The target is an HxlR family transcriptional regulator from Actinomycetes, possibly a single domain of the full protein. The binder is an antibody Fv.

Target sequence: MSNFDVFLSDCPARTTLGLIGNTWVAVVLVALGEQPRRYTALQARIGGISKKMLTQTLRDLERHGLVARPADHRYHLTELGRSLLDPIGALVRWAEEHTDELLDAQSVAR

Starting heavy and light chains: VH: EVQLVQSGGGLVKPGGSLRLSCAASGIFFSKSAMSWVRQAPGKGLEWVSVIDSDDNTEYADSVKGRFTISRDNSKNTLYLQMNSLRAEDTAVYYCARLKPPILPQRVFGYWGQGTLVTVSS VL: DIQMTQSPSSLSASVGDRVTITCRASQSVDGALNWYQQKPGKAPKLLIYAVYLLESGVPSRFSGSGSETEFTLTISSLHPDDFATYYCQQGNPSSPITFGQGTKVEIK

The predicted pose of the binder on its target:
Amino acid sequence: MSNFDVFLSDCPARTTLGLIGNTWVAVVLVALGEQPRRYTALQARIGGISKKMLTQTLRDLERHGLVARPADHRYHLTELGRSLLDPIGALVRWAEEHTDELLDAQSVAR
Amino acid sequence: EVQLVQSGGGLVKPGGSLRLSCAASGIFFSKSAMSWVRQAPGKGLEWVSVIDSDDNTEYADSVKGRFTISRDNSKNTLYLQMNSLRAEDTAVYYCARLKPPILPQRVFGYWGQGTLVTVSS
Amino acid sequence: DIQMTQSPSSLSASVGDRVTITCRASQSVDGALNWYQQKPGKAPKLLIYAVYLLESGVPSRFSGSGSETEFTLTISSLHPDDFATYYCQQGNPSSPITFGQGTKVEIK
Repeated sequence: MSNFDVFLSDCPARTTLGLIGNTWVAVVLVALGEQPRRYTALQARIGGISKKMLTQTLRDLERHGLVARPADHRYHLTELGRSLLDPIGALVRWAEEHTDELLDAQSVAR
Repeated sequence: EVQLVQSGGGLVKPGGSLRLSCAASGIFFSKSAMSWVRQAPGKGLEWVSVIDSDDNTEYADSVKGRFTISRDNSKNTLYLQMNSLRAEDTAVYYCARLKPPILPQRVFGYWGQGTLVTVSS
Repeated sequence: DIQMTQSPSSLSASVGDRVTITCRASQSVDGALNWYQQKPGKAPKLLIYAVYLLESGVPSRFSGSGSETEFTLTISSLHPDDFATYYCQQGNPSSPITFGQGTKVEIK
């Protein structure tokens, strides 16, 4: 067995990066950063997310210890989940700031 | 760079009219939501009106029926037509562009430098 | 309509002080709470949106927190450039846009 397989096999940092790269993960984290929310309130706040996708996203975030749902049935960010708001916020800010340039590119390409 | 260049202010008598302009550059204007916000001398900020990318409009109660927000996408220019002006309309008027947010909300990301409107006898 | 009330209306502080400004909403703003800085003779500048997200170029000494109806803007260590008036604003799409009355931060 090569050392490469041992170091790359099931690497937690790469798994975490894969999770964070999901669009719905970023949107859910931002919405929960605003305030804790029940499932239906979270779906309504985000808009355009299916129940299947929201359920899967929340399960993934809970499995990674980023989101919790205590006895009050509201999803909230854990301390670890809240620590992700800085990098996610930077990505969100970039996307929001460059929307005009992206729209220009789409208009030219069409 | 985003620039919002305002014009059209001045002194007007009560009951008169003015049209404010806000010329935009560095943004995709036709897909932008735009707004007017005013500030009376020595006072706080007061939202006036908003127009979204589909040309749906909303107005503060204090200006409904007297003010009309509009835009010309071919000139990248936002307008505020102010009719039946009153002394309490005296303010610096700012045009602003709303951020295109990842979650629904209204946030003023870019602001013009303001145009003074004085309504006085 | 959602009324926004800031406290205090003004405060005096020294460079290096921690400053906290409170904004209260008459009903939930559903996370659509923003903060602006305005210096005399200038247009407002966005500092924070969505309760806690810093706008690009805003120093990390600024932070926002709160939920539902009560929110705070904190400046961890006041700089000379921070003497200004600060406004909160709710932007819930189902309600007319409203601002707090402002909080003036003056040099002591």

The site is mostly helical. It combines a nonpolar patch (Val27, Val30, Ala31, Ile46, Leu85, Val92) with acidic residues (Glu34, Glu96, Glu97, Asp100) and arginines (Arg37, Arg45, Arg74, Arg93). Antibody residues carry H: or L: for their chain and are numbered sequentially along it, while target residues have no prefix. All structures here are models, and every effect on binding is a prediction drawn from them, not a measurement. Each candidate is built on and compared with the template, the best design so far.

What does H:Pro100→Arg + L:Tyr52→Trp do to the starting design? The pair is predicted to be highly advantageous and becomes the template. In CDR-H3, proline rested against Thr99, whereas arginine forms a salt bridge with Asp100. In CDR-L2, tryptophan keeps tyrosine's hydrogen bond to the Val30 backbone and its contacts with Gly33, Glu34 and Leu85, and its larger ring also covers Val30 and Gly89. Either change could account for the gain.

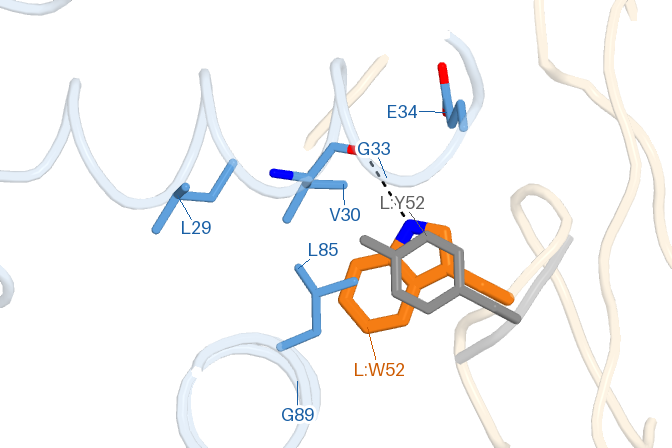
L:Tyr52→Trp beside Val30, Gly33, Glu34, Leu85 and Gly89, with the old side chain gray, the new one orange and target residues blue. The close-ups each come from a single predicted structure, whose polar contacts are dashed; the description keeps to bonds found in a majority of the models.

How does H:Arg97→Lys + L:Asp30→Leu fare? It is expected to hurt. Lysine keeps the charge in CDR-H3 but hardly reaches Asp100, which arginine bridged. Leucine in CDR-L1 retains a backbone hydrogen bond to Arg45 but loses both the hydrogen bond and the salt bridge to Arg37. Losing two charge pairs is the likely cost.

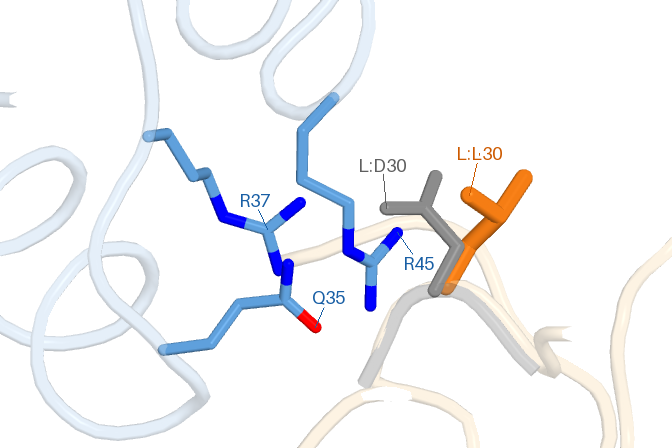
L:Asp30→Leu near Gln35, Arg37 and Arg45.

What follows from H:Pro104→Ala + L:Glu55→Trp? This candidate is predicted to destabilize the complex. Alanine preserves the CDR-H3 backbone hydrogen bond to Arg45, and tryptophan in CDR-L2 replaces a like-charge approach to Glu97 with packing. These contacts do not explain the decline, though proline's rigidity may matter.

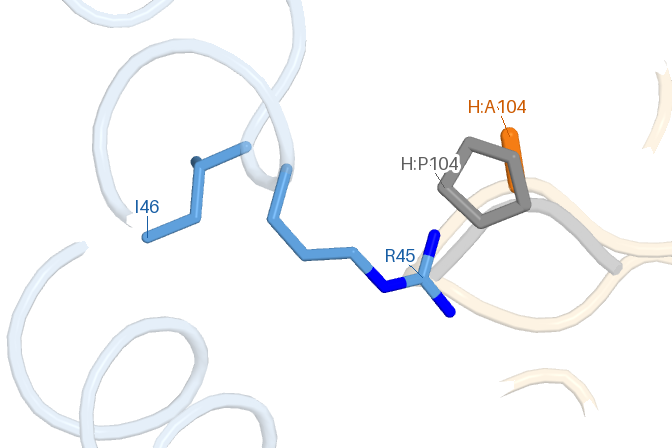
H:Pro104→Ala beside Arg45 and Ile46.

What about H:Leu103→Trp + L:Glu55→Asp? The prediction is severely damaging, and no binding mode can be modelled reliably. The CDR-H3 leucine fitted among Val30, Ala31, Arg45 and Ile46, where tryptophan may be too bulky. Aspartate, meanwhile, retains the negative charge that lay near Glu97.

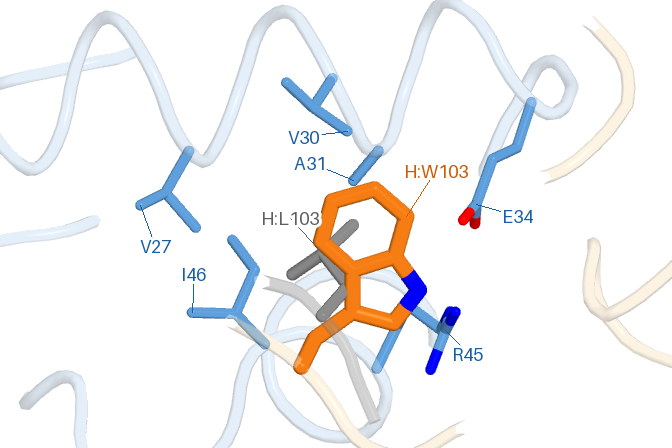
H:Leu103→Trp overlaid on the template's pose, near Val30, Ala31, Arg45 and Ile46.

How does the complex respond to L:Tyr49→Val + L:Ala50→Tyr + L:Leu54→Asp + L:Glu55→Gln? The set is predicted to stabilize it, and all four mutations enter the template. Framework L:Tyr49 gives up its packing and hydrogen bond with Glu96, but L:Tyr50 in CDR-L2 takes over both, keeps alanine's Glu34 contact and reaches Val30. L:Asp54 adds a salt bridge to an existing backbone hydrogen bond with Arg93, and neutral L:Gln55 removes the like charge near Glu97. Their individual shares are unknown.

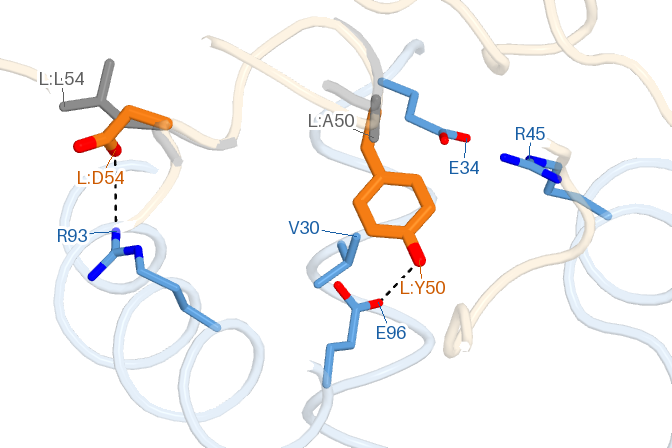
L:Ala50→Tyr and L:Leu54→Asp with Val30, Glu34, Arg93 and Glu96.

What comes of H:Ile102→Val + L:Asp30→Asn + L:Leu53→Phe + L:Ser56→Asn? They are expected to hurt badly, leaving the pose uncertain. H:Ile102 in CDR-H3 lay against Val27, Val30, Val92 and Glu96, and L:Asp30 paired with Arg37. In CDR-L2, L:Leu53 touched Gly89 and Val92, while L:Ser56 hydrogen-bonded to Glu97. With so much disturbed, no single cause stands out.

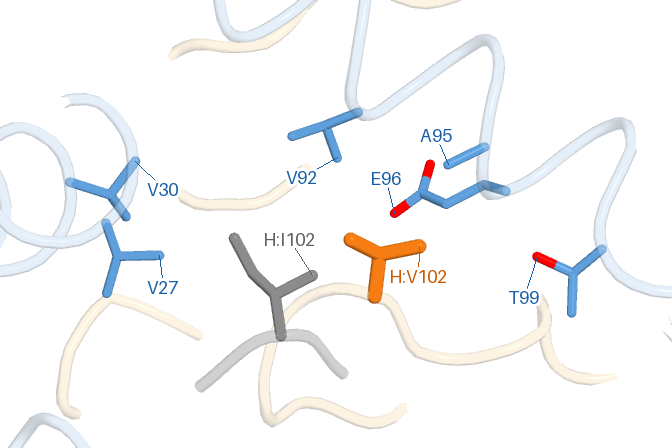
H:Ile102→Val among Val27, Val30, Val92 and Glu96.

Where does H:Leu103→Val + L:Gly31→Leu lead? It is predicted to be very damaging, with no dependable model of the complex. Valine may be too short to span leucine's patch from Val30 to Ile46. The CDR-L1 glycine only grazed Glu34, Gln35, Arg37 and Arg45, but a side chain there could crowd them.

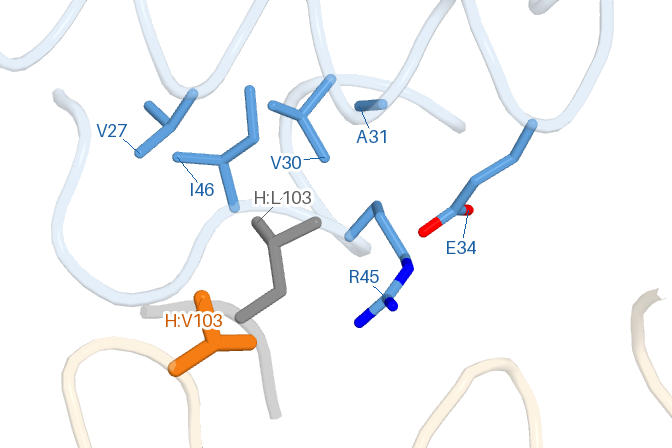
H:Leu103→Val near Val30, Ala31, Arg45 and Ile46.

What is the effect of H:Leu103→Ile + L:Asp54→Ser? Both together are predicted to be tolerated, with no clear change, so the template stays. Isoleucine, leucine's equal in size, reaches the same four target residues. Serine keeps the backbone hydrogen bond to Arg93 without the salt bridge, suggesting that the bridge is dispensable unless isoleucine offsets its loss.

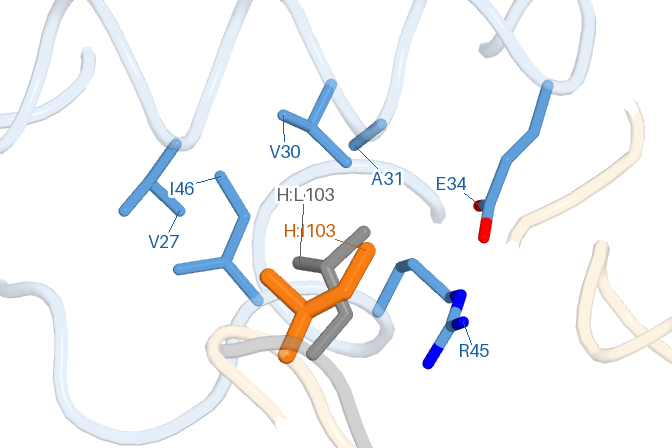
H:Leu103→Ile near Val30, Ala31, Arg45 and Ile46.

How does L:Gly31→Arg + L:Leu53→Asn compare? It is predicted to destabilize the complex greatly, and the antibody's placement becomes doubtful. Arginine brings bulk and positive charge to glycine's spot near Arg37 and Arg45. Asparagine puts a polar group where leucine met Gly89 and Val92. Either could be responsible.

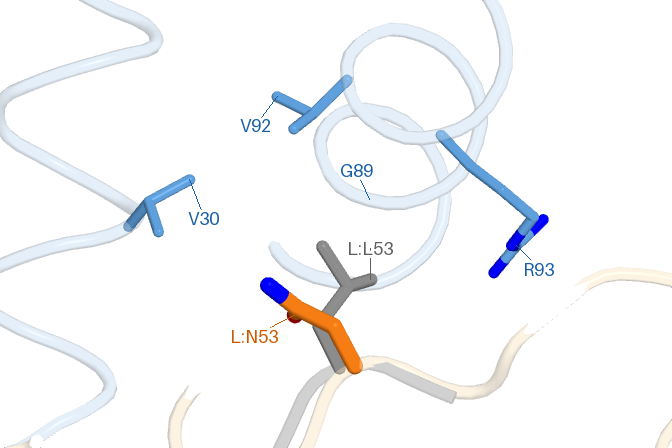
L:Leu53→Asn overlaid on the template's pose, near Gly89 and Val92.

And H:Lys99→Tyr + L:Gly31→Asp? These are expected to hurt substantially, again without a trustworthy pose. Tyrosine cannot reproduce the CDR-H3 lysine's salt bridge to Glu96. All three replacements of L:Gly31, whether nonpolar, positive or negative, accompany large losses, hinting that space or backbone flexibility matters there, although none was made alone.

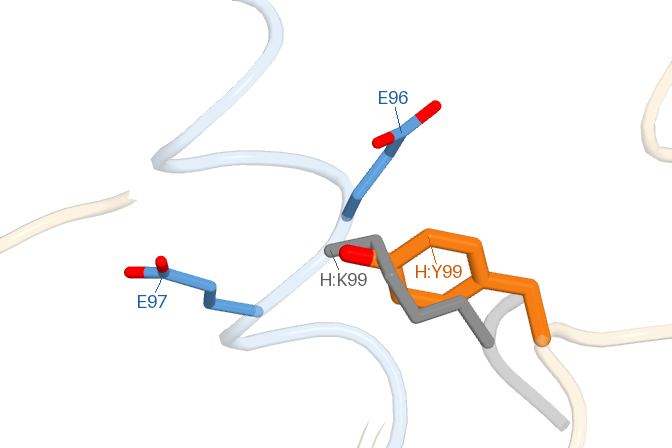
H:Lys99→Tyr overlaid on the template's pose, beside Glu96 and Glu97.

What happens with H:Pro101→Gly + H:Val107→Tyr, both in CDR-H3? The outcome is predicted to be strongly damaging. Glycine, like proline, only brushes Glu96, while tyrosine gains a hydrogen bond to it where valine had no stable contact. However, H:Lys99 trades its packing and salt bridge with Glu96 for a hydrogen bond to that residue's backbone, and H:Arg100 leaves Thr99. The loop may have loosened or been pushed aside.

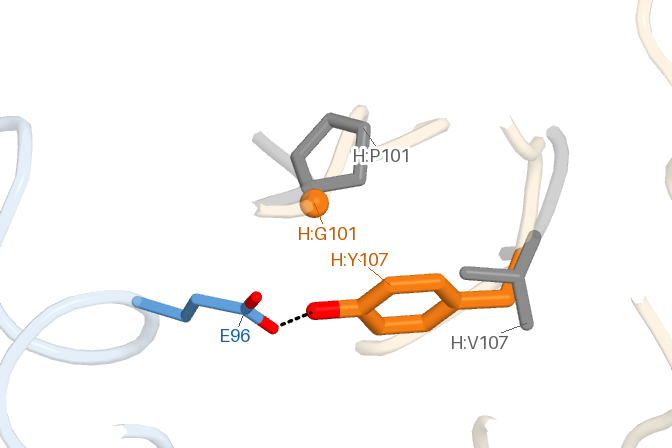
H:Pro101→Gly and H:Val107→Tyr with Glu96.

How does H:Ile27→Leu + L:Leu53→Ile turn out? It is expected to hurt. Either CDR-H1 residue makes only glancing contact with Asp100, and L:Ile53 keeps Gly89 and Val92 while adding Val30. The contacts offer no explanation for the setback.

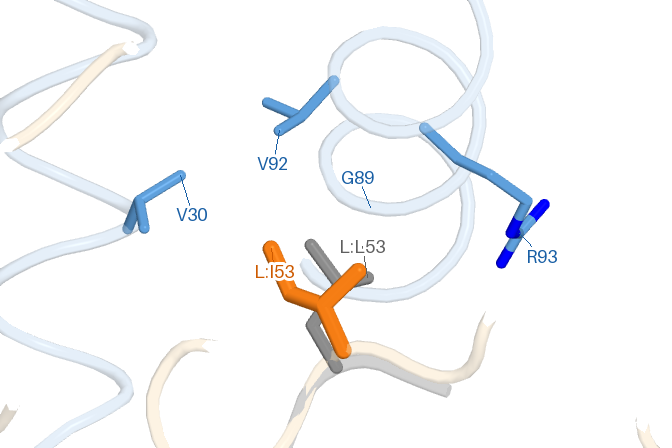
L:Leu53→Ile near Val30, Gly89 and Val92.

What does L:Tyr50→Asp + L:Ser56→Leu change? It is predicted to destabilize the complex. Aspartate gains a salt bridge to Arg45, but abandons Val30 and Glu96 and sets a negative charge beside Glu34. Leucine exchanges serine's hydrogen bond to Glu97 for packing on Arg93. New heavy-chain bonds to Glu97 apparently fail to compensate.

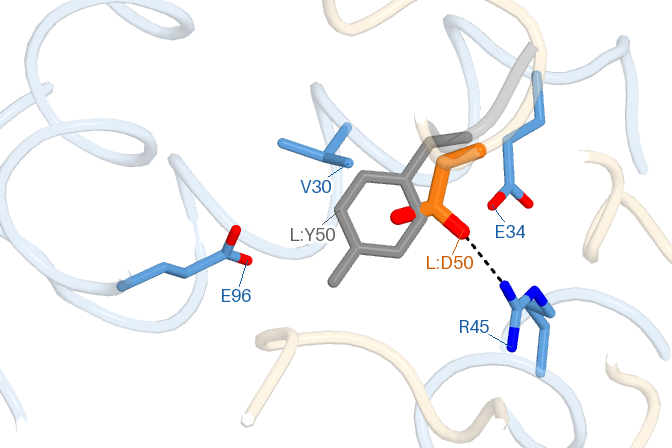
L:Tyr50→Asp amid Val30, Glu34, Arg45 and Glu96.

How does H:Pro104→Met + L:Tyr50→Leu perform? The pair is predicted to be highly damaging. Methionine holds the backbone hydrogen bond to Arg45 but loses proline's packing on Arg45 and Ile46. Leucine touches only Glu34, lacking the reach and hydroxyl that let tyrosine engage Val30 and Glu96. Both losses probably contribute.

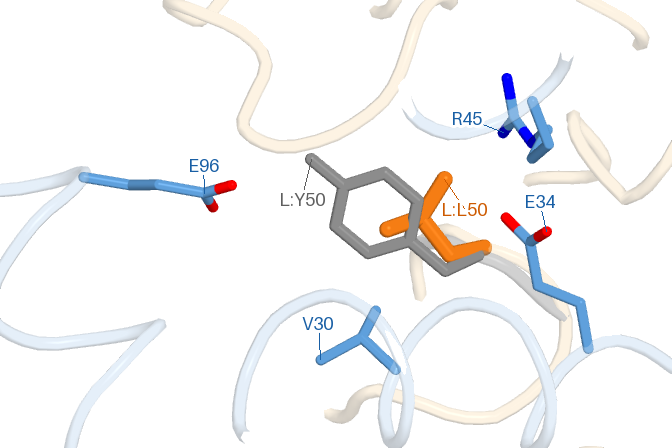
L:Tyr50→Leu amid Val30, Glu34, Arg45 and Glu96.

What results from H:Pro101→Thr + H:Val107→Ile? The mutations are expected to help, and both join the template. Threonine still just skims Glu96, and isoleucine, like valine, makes no lasting target contact. Nearby, H:Arg100 gains packing on Glu96 as H:Lys99 loses it, and H:Pro104 stops packing on Arg45. Direct contacts do not account for the gain, which may reflect a subtly reshaped CDR-H3.

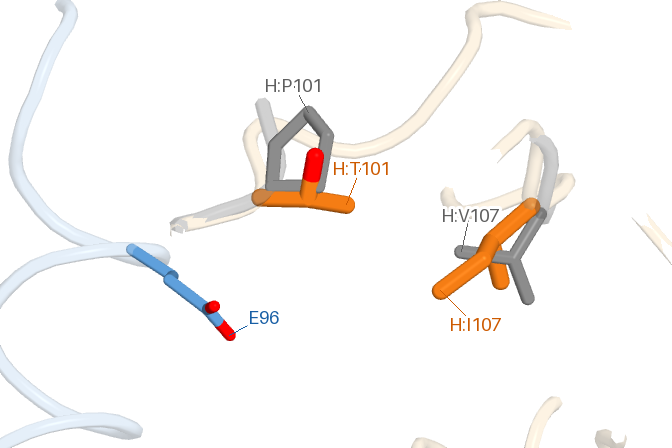
H:Pro101→Thr and H:Val107→Ile with Glu96.

What is predicted for H:Pro104→Tyr + L:Tyr50→Lys? They are expected to hurt greatly. H:Tyr104 keeps the backbone bond to Arg45 but moves from Ile46 to Gly47. Lysine might seem suited to acidic neighbors, yet it merely packs on Glu34, giving up Val30 and Glu96. The H:Lys99 salt bridge to Glu96 also goes, as does packing there by H:Arg100 and H:Ile102, suggesting a wider disruption.

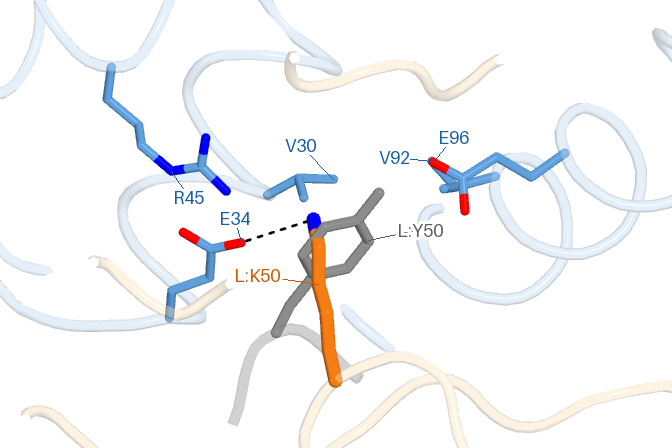
L:Tyr50→Lys amid Val30, Glu34, Val92 and Glu96.

How about H:Ile102→Asn + H:Gln105→His + L:Val51→Arg + L:Trp52→Tyr? The combination is predicted to destabilize the complex severely, and its arrangement cannot be modelled with confidence. Asparagine puts a polar group against the target's valines, and the CDR-H3 glutamine had only fringe contact with Glu34 and Arg45. In CDR-L2, long arginine replaces a compact valine against Glu34, while tyrosine restores the smaller starting ring. These effects cannot be separated.

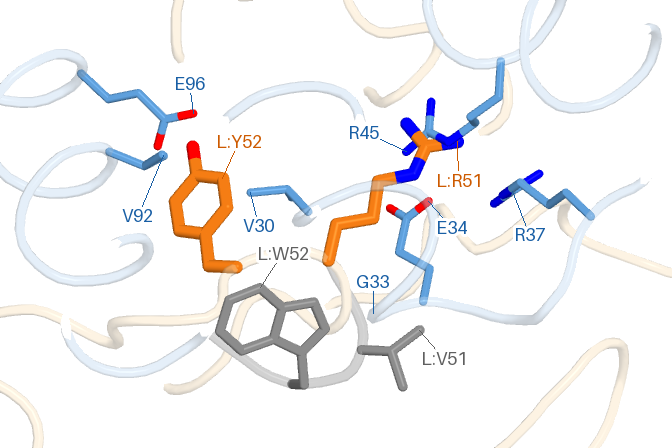
L:Trp52→Tyr and L:Val51→Arg overlaid on the template's pose, near Val30, Gly33 and Glu34.

What does H:Ile27→Pro + H:Leu103→Asn bring? It is predicted to be damaging. Proline loses the faint Asp100 contact, and neighboring H:Phe28 loses its backbone hydrogen bond to that residue. Asparagine bonds to the Val27 backbone but gives up all of leucine's packing, probably a poor trade on a largely nonpolar surface.

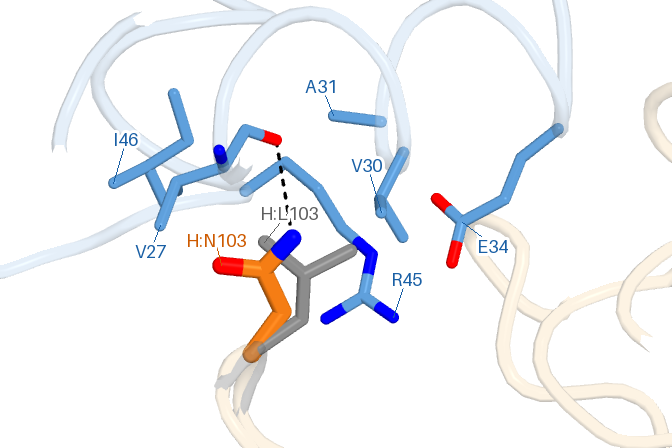
H:Leu103→Asn near Val27, Val30, Ala31 and Ile46.

The best design overall carries H:Pro100→Arg + H:Pro101→Thr + H:Val107→Ile + L:Tyr49→Val + L:Ala50→Tyr + L:Tyr52→Trp + L:Leu54→Asp + L:Glu55→Gln. It is predicted to be strongly advantageous relative to the start, and its interface is modelled with confidence.

Its sequences are: VH: EVQLVQSGGGLVKPGGSLRLSCAASGIFFSKSAMSWVRQAPGKGLEWVSVIDSDDNTEYADSVKGRFTISRDNSKNTLYLQMNSLRAEDTAVYYCARLKRTILPQRIFGYWGQGTLVTVSS VL: DIQMTQSPSSLSASVGDRVTITCRASQSVDGALNWYQQKPGKAPKLLIVYVWLDQSGVPSRFSGSGSETEFTLTISSLHPDDFATYYCQQGNPSSPITFGQGTKVEIK

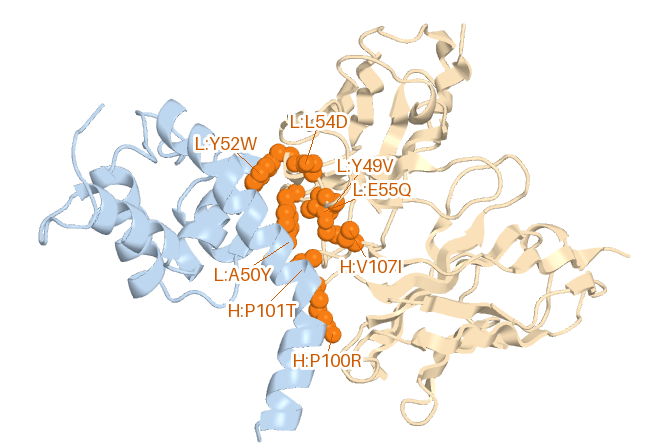
The whole final complex, with the target pale blue, the binder pale orange and side chains that differ from the start as orange spheres.

The predictions favor an interface carried by CDR-H3 and CDR-L2, though every mutation was assessed alongside others. The nonpolar patch suits medium aliphatic side chains: H:Ile102, leucine or isoleucine at H:103, and L:Leu53. Aromatic L:Tyr50 and L:Trp52 cover Val30 and Glu34, with the tyrosine also hydrogen-bonding to Glu96. Around this core, H:Arg97 and H:Arg100 pair with Asp100, H:Lys99 with Glu96, L:Asp30 with Arg37 and L:Glu68 with Arg74, while H:Phe28 rests on Asp100 and Leu103. The charge on L:Asp54 appears less essential.

The models also favor keeping L:Gly31 and H:Pro104, and shaping CDR-H3 with H:Thr101 and H:Ile107. They argue against polar or differently sized residues on the nonpolar patch, against replacing L:Tyr50 with aspartate, leucine or lysine, and against gaining one new polar bond at the cost of established packing or salt bridges.